A phenylalanine, set beside a leucine on a helix, was the most distinctive residue of the binding site on the target, a polymerase nucleotidyl transferase domain-containing protein from Actinomycetota. All structures and changes in binding described here were predicted by computation, and none was checked experimentally.

Target sequence: MRRATITVPDELAHALDDFIAAQPARPSLTSVLEAALEAYLTQAPTGCTGRLAHVARARPRLVQAARDHGATRIGVFGSVAEGTDGTDSDVDLWVETSPGATLFDLAAMRAELEAVLGDRVDLVTLGGLDAAAREELIARSFVL

Starting minibinder: SPAFMSGFYLRMFVFDPNGEQVMEPIDVFVKSRRTAERMAREAVAEGRRRGLDARVLIIEVRR

Modelled complex:
Amino acid sequence: MRRATITVPDELAHALDDFIAAQPARPSLTSVLEAALEAYLTQAPTGCTGRLAHVARARPRLVQAARDHGATRIGVFGSVAEGTDGTDSDVDLWVETSPGATLFDLAAMRAELEAVLGDRVDLVTLGGLDAAAREELIARSFVL
Amino acid sequence: SPAFMSGFYLRMFVFDPNGEQVMEPIDVFVKSRRTAERMAREAVAEGRRRGLDARVLIIEVRR
């Protein structure tokens, strides 16, 4: 189980309170947020790409594809992770590789990740970053 | 982008026996020349085992 904290605009908070108060079942805030997150992750919003939701749905396949090609961890960052992606944006993924991973392993990994997502992937390895840059990148990403 | 750190940028190109490029080039950033040179040698050798021509460009990057 993961714990997260979010800040919502006052208008959204009031609408959420009103919605809960109108329900005969008197659902908990937690149950409503879980249902809303599930609904969001199972459909693409009109007028945006929905690529973060697509990545989230594909998570088990992405993790397996990365492992099959020498990665120990994988995450999504950049415009998709921040919700600022356009239709032409690549999907930015980072990987942490085992010491034995080769350039051919990374090329095959990128190809399989692209096949899973149906989209172009820009693949970055954590091994090329110093500790501070690595921590900053991970902090701005969703670890899969 | 983390790619602006000091270190070495490797770009691998892969060609089939007809000289046609068989994939988009892959880019990797590493901190040491020794690692870059080892990875380049390994890529060329692996290409040969696959019947492919793998070539690696190594570029020093300073910030």
């Amino acid at each position: 189980m993961r714990r997260a904290t979010i800040t919502v605009p006052d208008e959204l908070a009031h609408a959420l309170d009103d919605f809960i108060a109108a329900q005969p079942a008197r659902p908990s805030l937690t149950s409503v947020l879980e249902a809303a997150l599930e609904a969001y992750l199972t459909q693409a919003p009109t007028g945006c790409t929905g690529r973060l939701a697509h990545v989230a749905r594909a998570r088990p396949r992405l993790v397996q594809a990365a492992r099959d090609h020498g990665a120990t961890r994988i995450g999504v960052f950049g415009s998709v992770a921040e919700g600022t992606d356009g239709t032409d944006s690549d999907v930015d993924l980072w990987v942490e590789t085992s010491p034995g991973a080769t350039l051919f392993d990374l090329a095959a990994m990128r190809a399989e990740l692209e096949a899973v997502l149906g989209d172009r992937v820009d693949l970055v390895t954590l091994g090329g970053l110093d500790a501070a840059a690595r921590e900053e990148l991970i902090a701005r990403s969703f670890v899969l | 982008s983390p790619a602006f750190m000091s270190g070495f940028y490797l770009r691998m190109f892969v060609f089939d026996p007809n000289g046609e490029q068989v994939m988009e080039p892959i880019d990797v950033f590493v901190k040491s020349r020794r690692t870059a040179e080892r990875m380049a040698r390994e890529a060329v050798a692996e290409g040969r085992r696959r019947g492919l021509d793998a070539r690696v460009l190594i570029i020093e990057v300073r910030r």

The binder had 63 residues, and below, numbers up to 63 refer to the binder and higher ones to the target. At the start, binder residues M12, V14, E46, R50 and A54 surrounded the target's F104, while M12, V28, M39, A43 and V56 met L103. The binder's second strand ran past R110 toward the target loop around G128. Each variant was built on and compared with the template, the best design so far.

## M23L

With M23L, the variant ranked about level with the template and was not kept. Either side chain at this loop position rested against the target's A107, and an added contact between binder F4 and A133 brought no clear benefit.

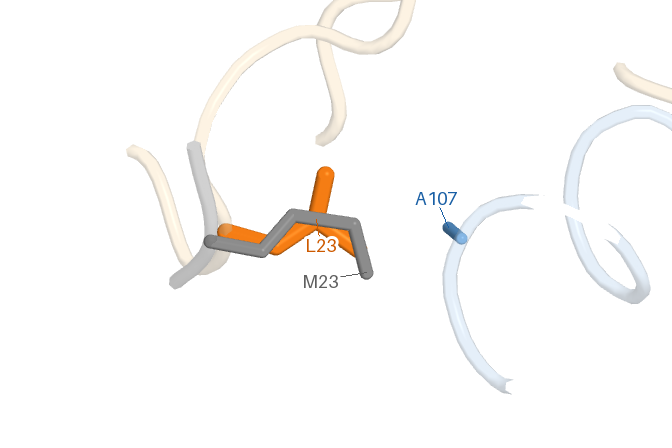
M23L beside A107, with the old side chain in gray, the new one in orange and the target in blue. The close-ups each come from a single predicted structure, whose polar contacts are dashed; a bond that most other predictions lack is treated as absent in the text.

## E46R

Computed binding went down with E46R. This helix position still touched F104, and arginine added a hydrogen bond to T102 and a salt bridge to D105. Although A43 also reached F104, R50 lost its hold on that ring, which may have outweighed the new polar bonds.

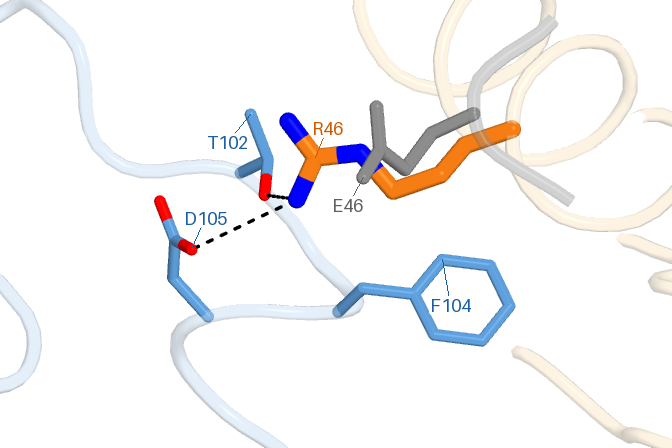
E46R with target residues T102, F104 and D105.

## E24F

E24F left computed binding essentially unchanged, and the template stayed. The loop kept its backbone hydrogen bond to R110 but gave up the salt bridge to R120, suggesting that this charge pair was dispensable.

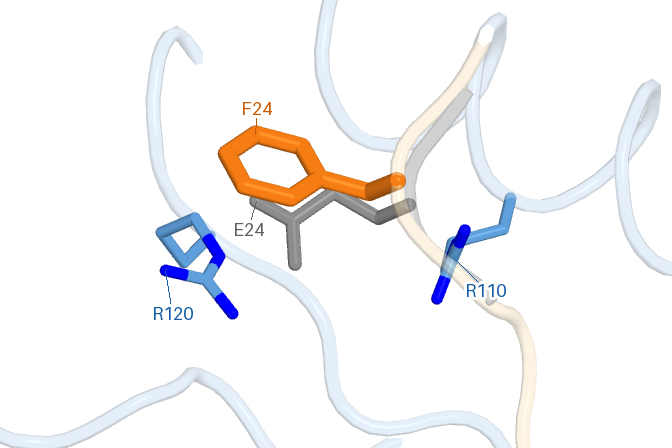
E24F near the target's R110 and R120.

## I26S/V30L

The I26S/V30L variant ranked lower. In the second strand, isoleucine had lain across L106, A107 and R110, whereas the small, polar serine reached only A107. E24 also lost its backbone bond to R110, while L30 settled against G128 and L10 met L103. Reduced nonpolar coverage at position 26 was a plausible cause, but the replacements were not tested separately.

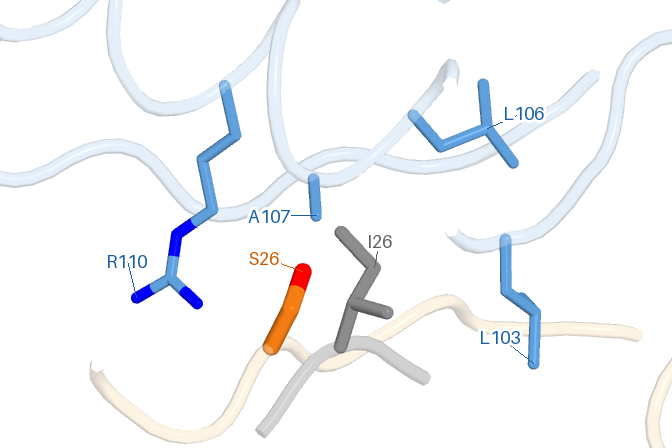
I26S with target residues L103, L106, A107 and R110.

## M12Y

M12Y sent computed binding far down. Methionine in the first strand had touched both L103 and F104, but the tyrosine variant could not be placed reliably on the target. A rigid, hydroxyl-bearing ring may not have fitted the space that the flexible chain occupied.

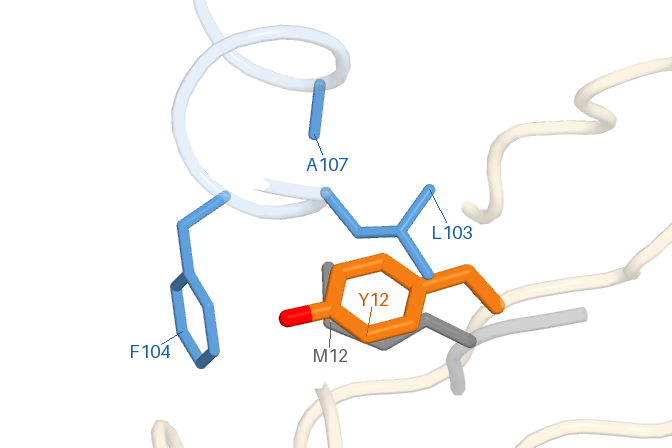
M12Y with the target's L103, F104 and A107.

## M12L

Leucine at the same position, M12L, ranked lower. It still touched L103 and F104, and L10 gained contact with L103, so the contacts did not explain the drop. Together with the tyrosine result, this hinted that methionine's slender, unbranched shape mattered.

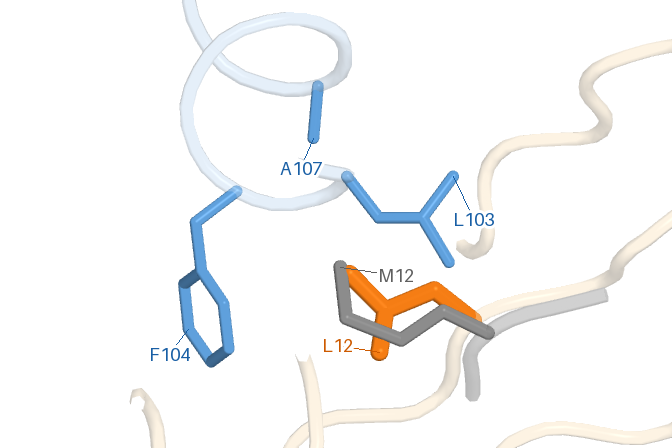
M12L beside target residues L103, F104 and A107.

## V56W

Computed binding went up with V56W, and this variant became the template. Valine in the third strand had touched L103, yet tryptophan made no consistent contact with the target. Elsewhere, F4 came to lie against E136 and L137. The benefit was perhaps indirect, with the bulky ring adjusting the binder's own packing or its seating on the target.

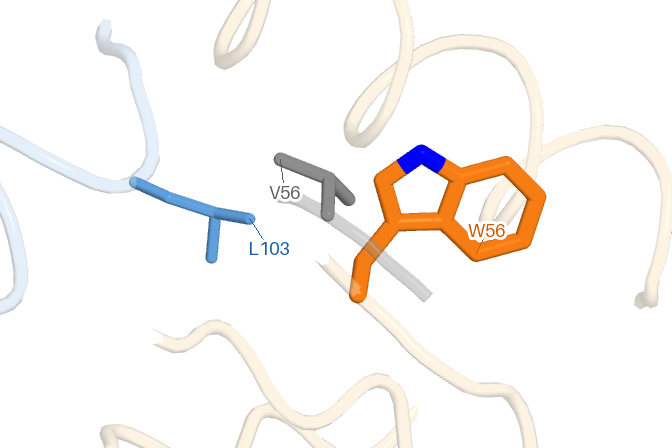
V56W and the target's L103.

## I26F/D27E

The pair I26F/D27E ranked higher and was carried forward. In the template, I26 had reached only A107 and R110, while phenylalanine covered L103 and L106 as well. D27 had grazed R110 and L123, and E27 sat near the similarly charged D122. The backbone bond from E24 to R110 was lost. Broader nonpolar coverage of the target helix seemed the likelier source of the gain, though neither replacement was isolated.

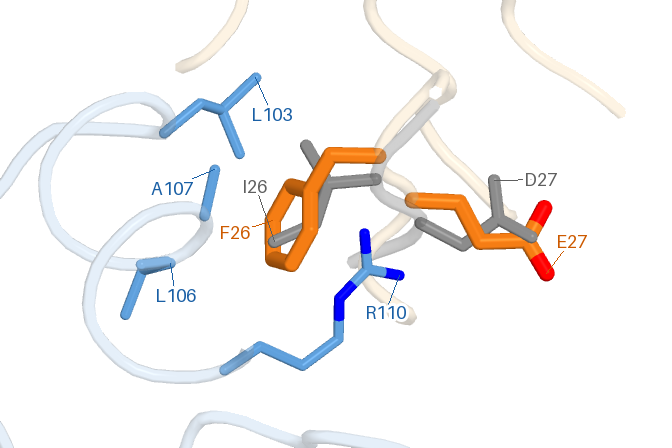
I26F/D27E with target residues L103, L106, A107 and R110.

## K31T

With K31T, computed binding went up, and the replacement joined the template. Threonine preserved the main-chain hydrogen bond to G128 and the contacts with L129 and D130, and added hydrogen bonds to the backbone of G128 and D130. A short hydroxyl side chain is well suited to exposed peptide groups in a loop. Those bonds apparently outweighed the loss of lysine's contact with A133 and that of M39 with L103.

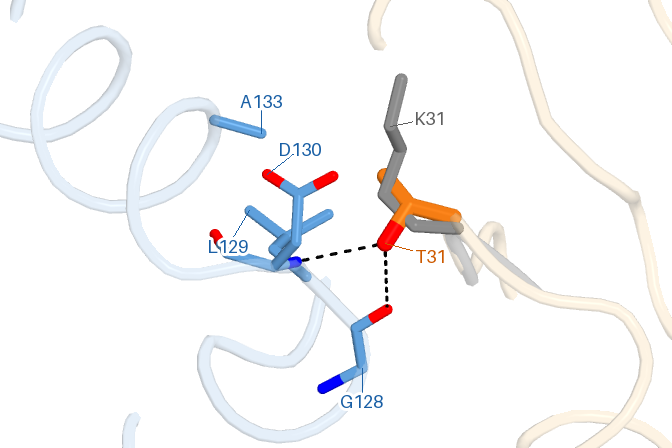
K31T beside the target's G128, L129, D130 and A133.

## P25D/G47M

P25D/G47M ranked far below the template. D25 made a backbone hydrogen bond to R110, which proline had only brushed. M47 pressed against F104, where glycine had hardly reached, and M23 met the ring too. However, M12 and A54 lost F104, and L10 lost L103. The added bulk may have displaced existing contacts, although removing proline could also have loosened the loop.

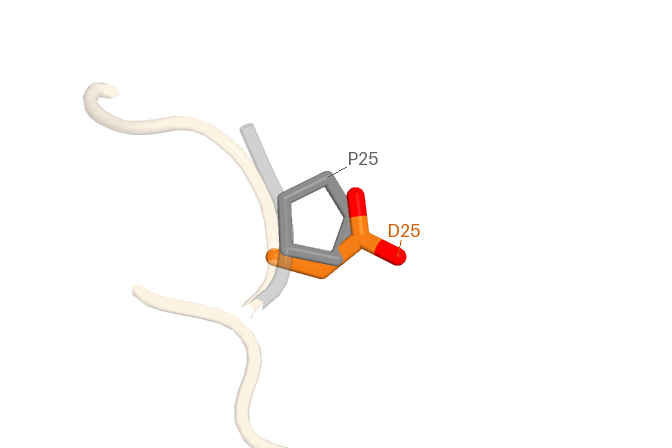
P25D, with no target residue near enough to be drawn.

## E46N

E46N made no appreciable difference to the ranking and was not adopted. Asparagine kept the contact with F104 and added T102. A54 lost F104, while P25 gained a backbone bond to R110 and M39 returned to L103. A negative charge at position 46 thus appeared unnecessary.

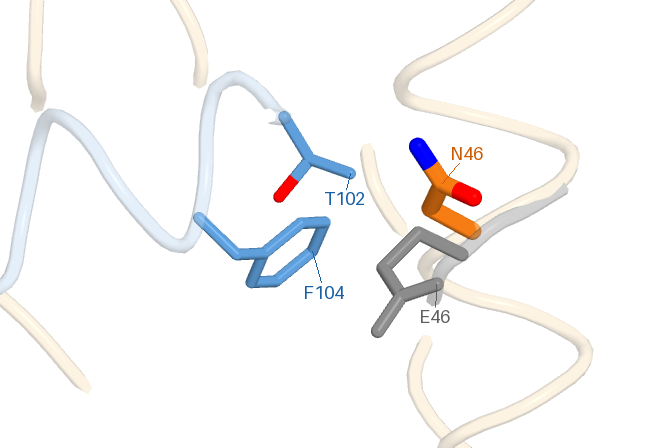
E46N with target residues T102 and F104.

## L52I

After L52I, computed binding went down. Isoleucine in this loop leaned on F104, which leucine had scarcely touched, and M5, P25 and M39 gained target contacts too. These additions did not account for the result, though branching close to the backbone may have suited the loop poorly.

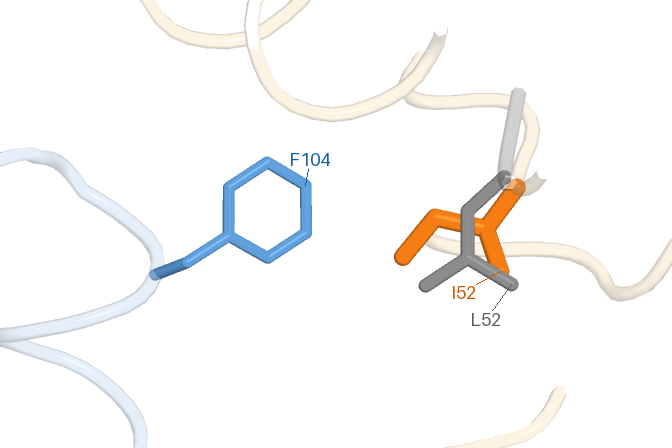
L52I next to the target's F104.

## T31P

The T31P variant ranked lower. Proline has neither a backbone NH nor a hydroxyl, and the hydrogen bonds to G128 and D130 disappeared. It lay against T125, L126, G127 and L129, while V28 shifted from L103 to L106 and L123, and F29 lost L129. Threonine's bonds had probably helped hold the adjoining strand in place.

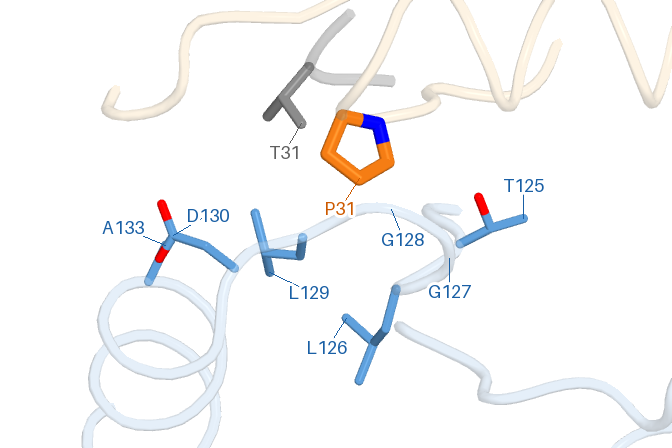
T31P with the target's T125 through D130 and A133.

## R50Y

R50Y brought computed binding down. Arginine had lain against F104, an arrangement that can draw on both its long aliphatic stem and the attraction between a cation and an aromatic ring. Tyrosine found no lasting target contact, and gains at P25, M39 and E46 evidently did not compensate.

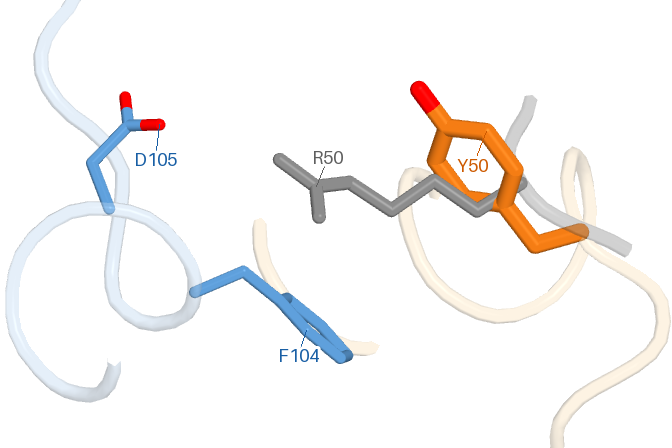
R50Y near target residues F104 and D105.

## L10Q/E46M

Computed binding went down sharply for L10Q/E46M. Leucine in the first strand had rested on L103, which the polar glutamine only skimmed. M46 maintained the contact with F104, and M5, M39 and A43 gained contacts. Since position 46 had tolerated asparagine, the loss of nonpolar L10 was the stronger suspect, but a cost from methionine could not be excluded.

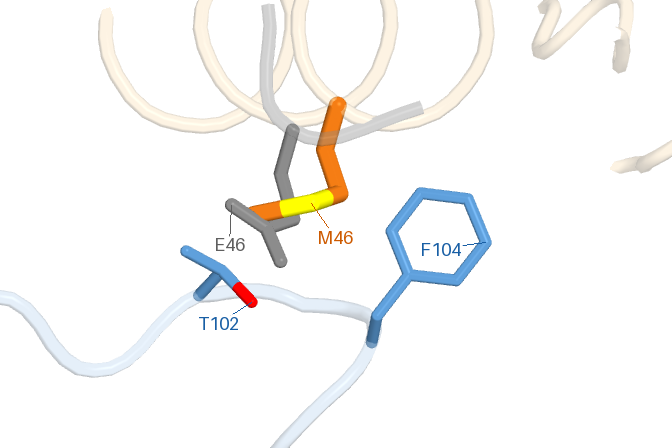
E46M with the target's T102 and F104.

## R50V

With R50V, the design ranked lower. The short valine did not maintain arginine's contact with F104, though P25 and M39 again gained contacts. Tyrosine and valine, very different in size, had both given up that ring, supporting the inference that the arginine contact was useful.

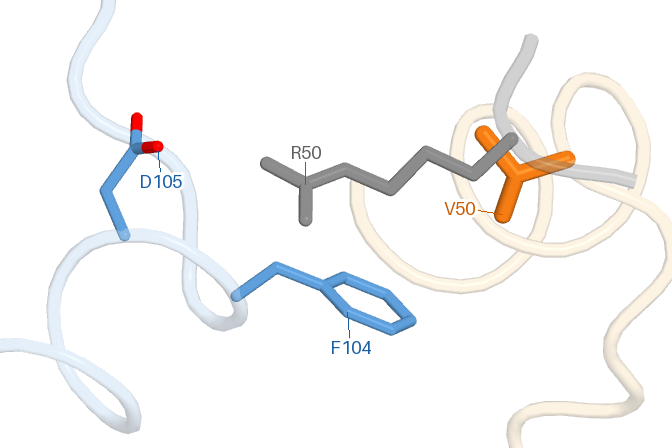
R50V beside target residues F104 and D105.

## F26E/G47I

The F26E/G47I variant ranked much lower. Glutamate formed a salt bridge with R110 and still touched L103 and A107, but lost phenylalanine's contact with L106. I47 met F104, while M12 and V14 lost that ring and L10 lost L103. The resemblance to P25D/G47M suggested crowding at position 47, although placing a charge on a nonpolar patch may also have been costly.

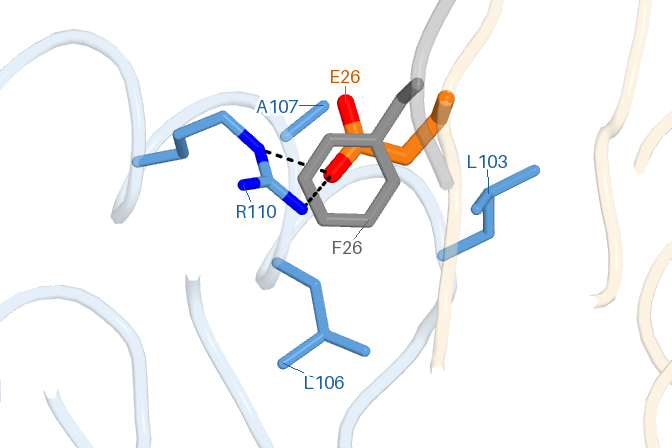
F26E with the target's L103, L106, A107 and R110.

## The resulting design

The best design carried I26F/D27E/K31T/V56W. It ranked far higher than the starting binder, and its interface was predicted with confidence.

Final sequence: SPAFMSGFYLRMFVFDPNGEQVMEPFEVFVTSRRTAERMAREAVAEGRRRGLDARWLIIEVRR

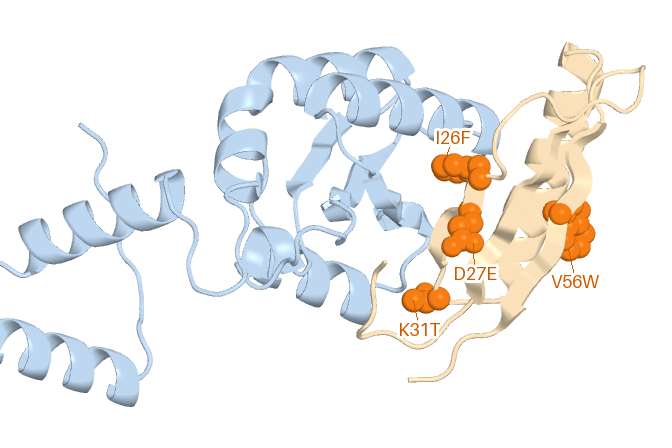
The whole final complex, with the target in pale blue, the binder in pale orange and side chains that differ from the start as orange spheres.

## What the predictions favored

The predictions favored a closely fitted, largely nonpolar cradle for the target's L103 and F104. Binder residues L10, V28 and A43 met the leucine, V14, E46, R50 and A54 met the phenylalanine, and M12 spanned both. Methionine was preferred at 12 and arginine at 50, while 46 accepted asparagine. An aromatic ring at 26, introduced together with E27, covered the target helix from L103 to R110. Threonine at 31 hydrogen-bonded to the backbone of G128 and D130, and tryptophan at 56 was favored without steadily touching the target.

The predictions disfavored proline at 31, arginine at 46 and isoleucine at 52. On the less certain evidence of paired replacements, they also argued against polar side chains at 10 or 26 and bulk in place of G47. Variants with new salt bridges or extra side chains against F104 did not rank higher, so the modelled preference was to preserve the fit around that ring while covering the neighboring helix surface and bonding to the loop backbone.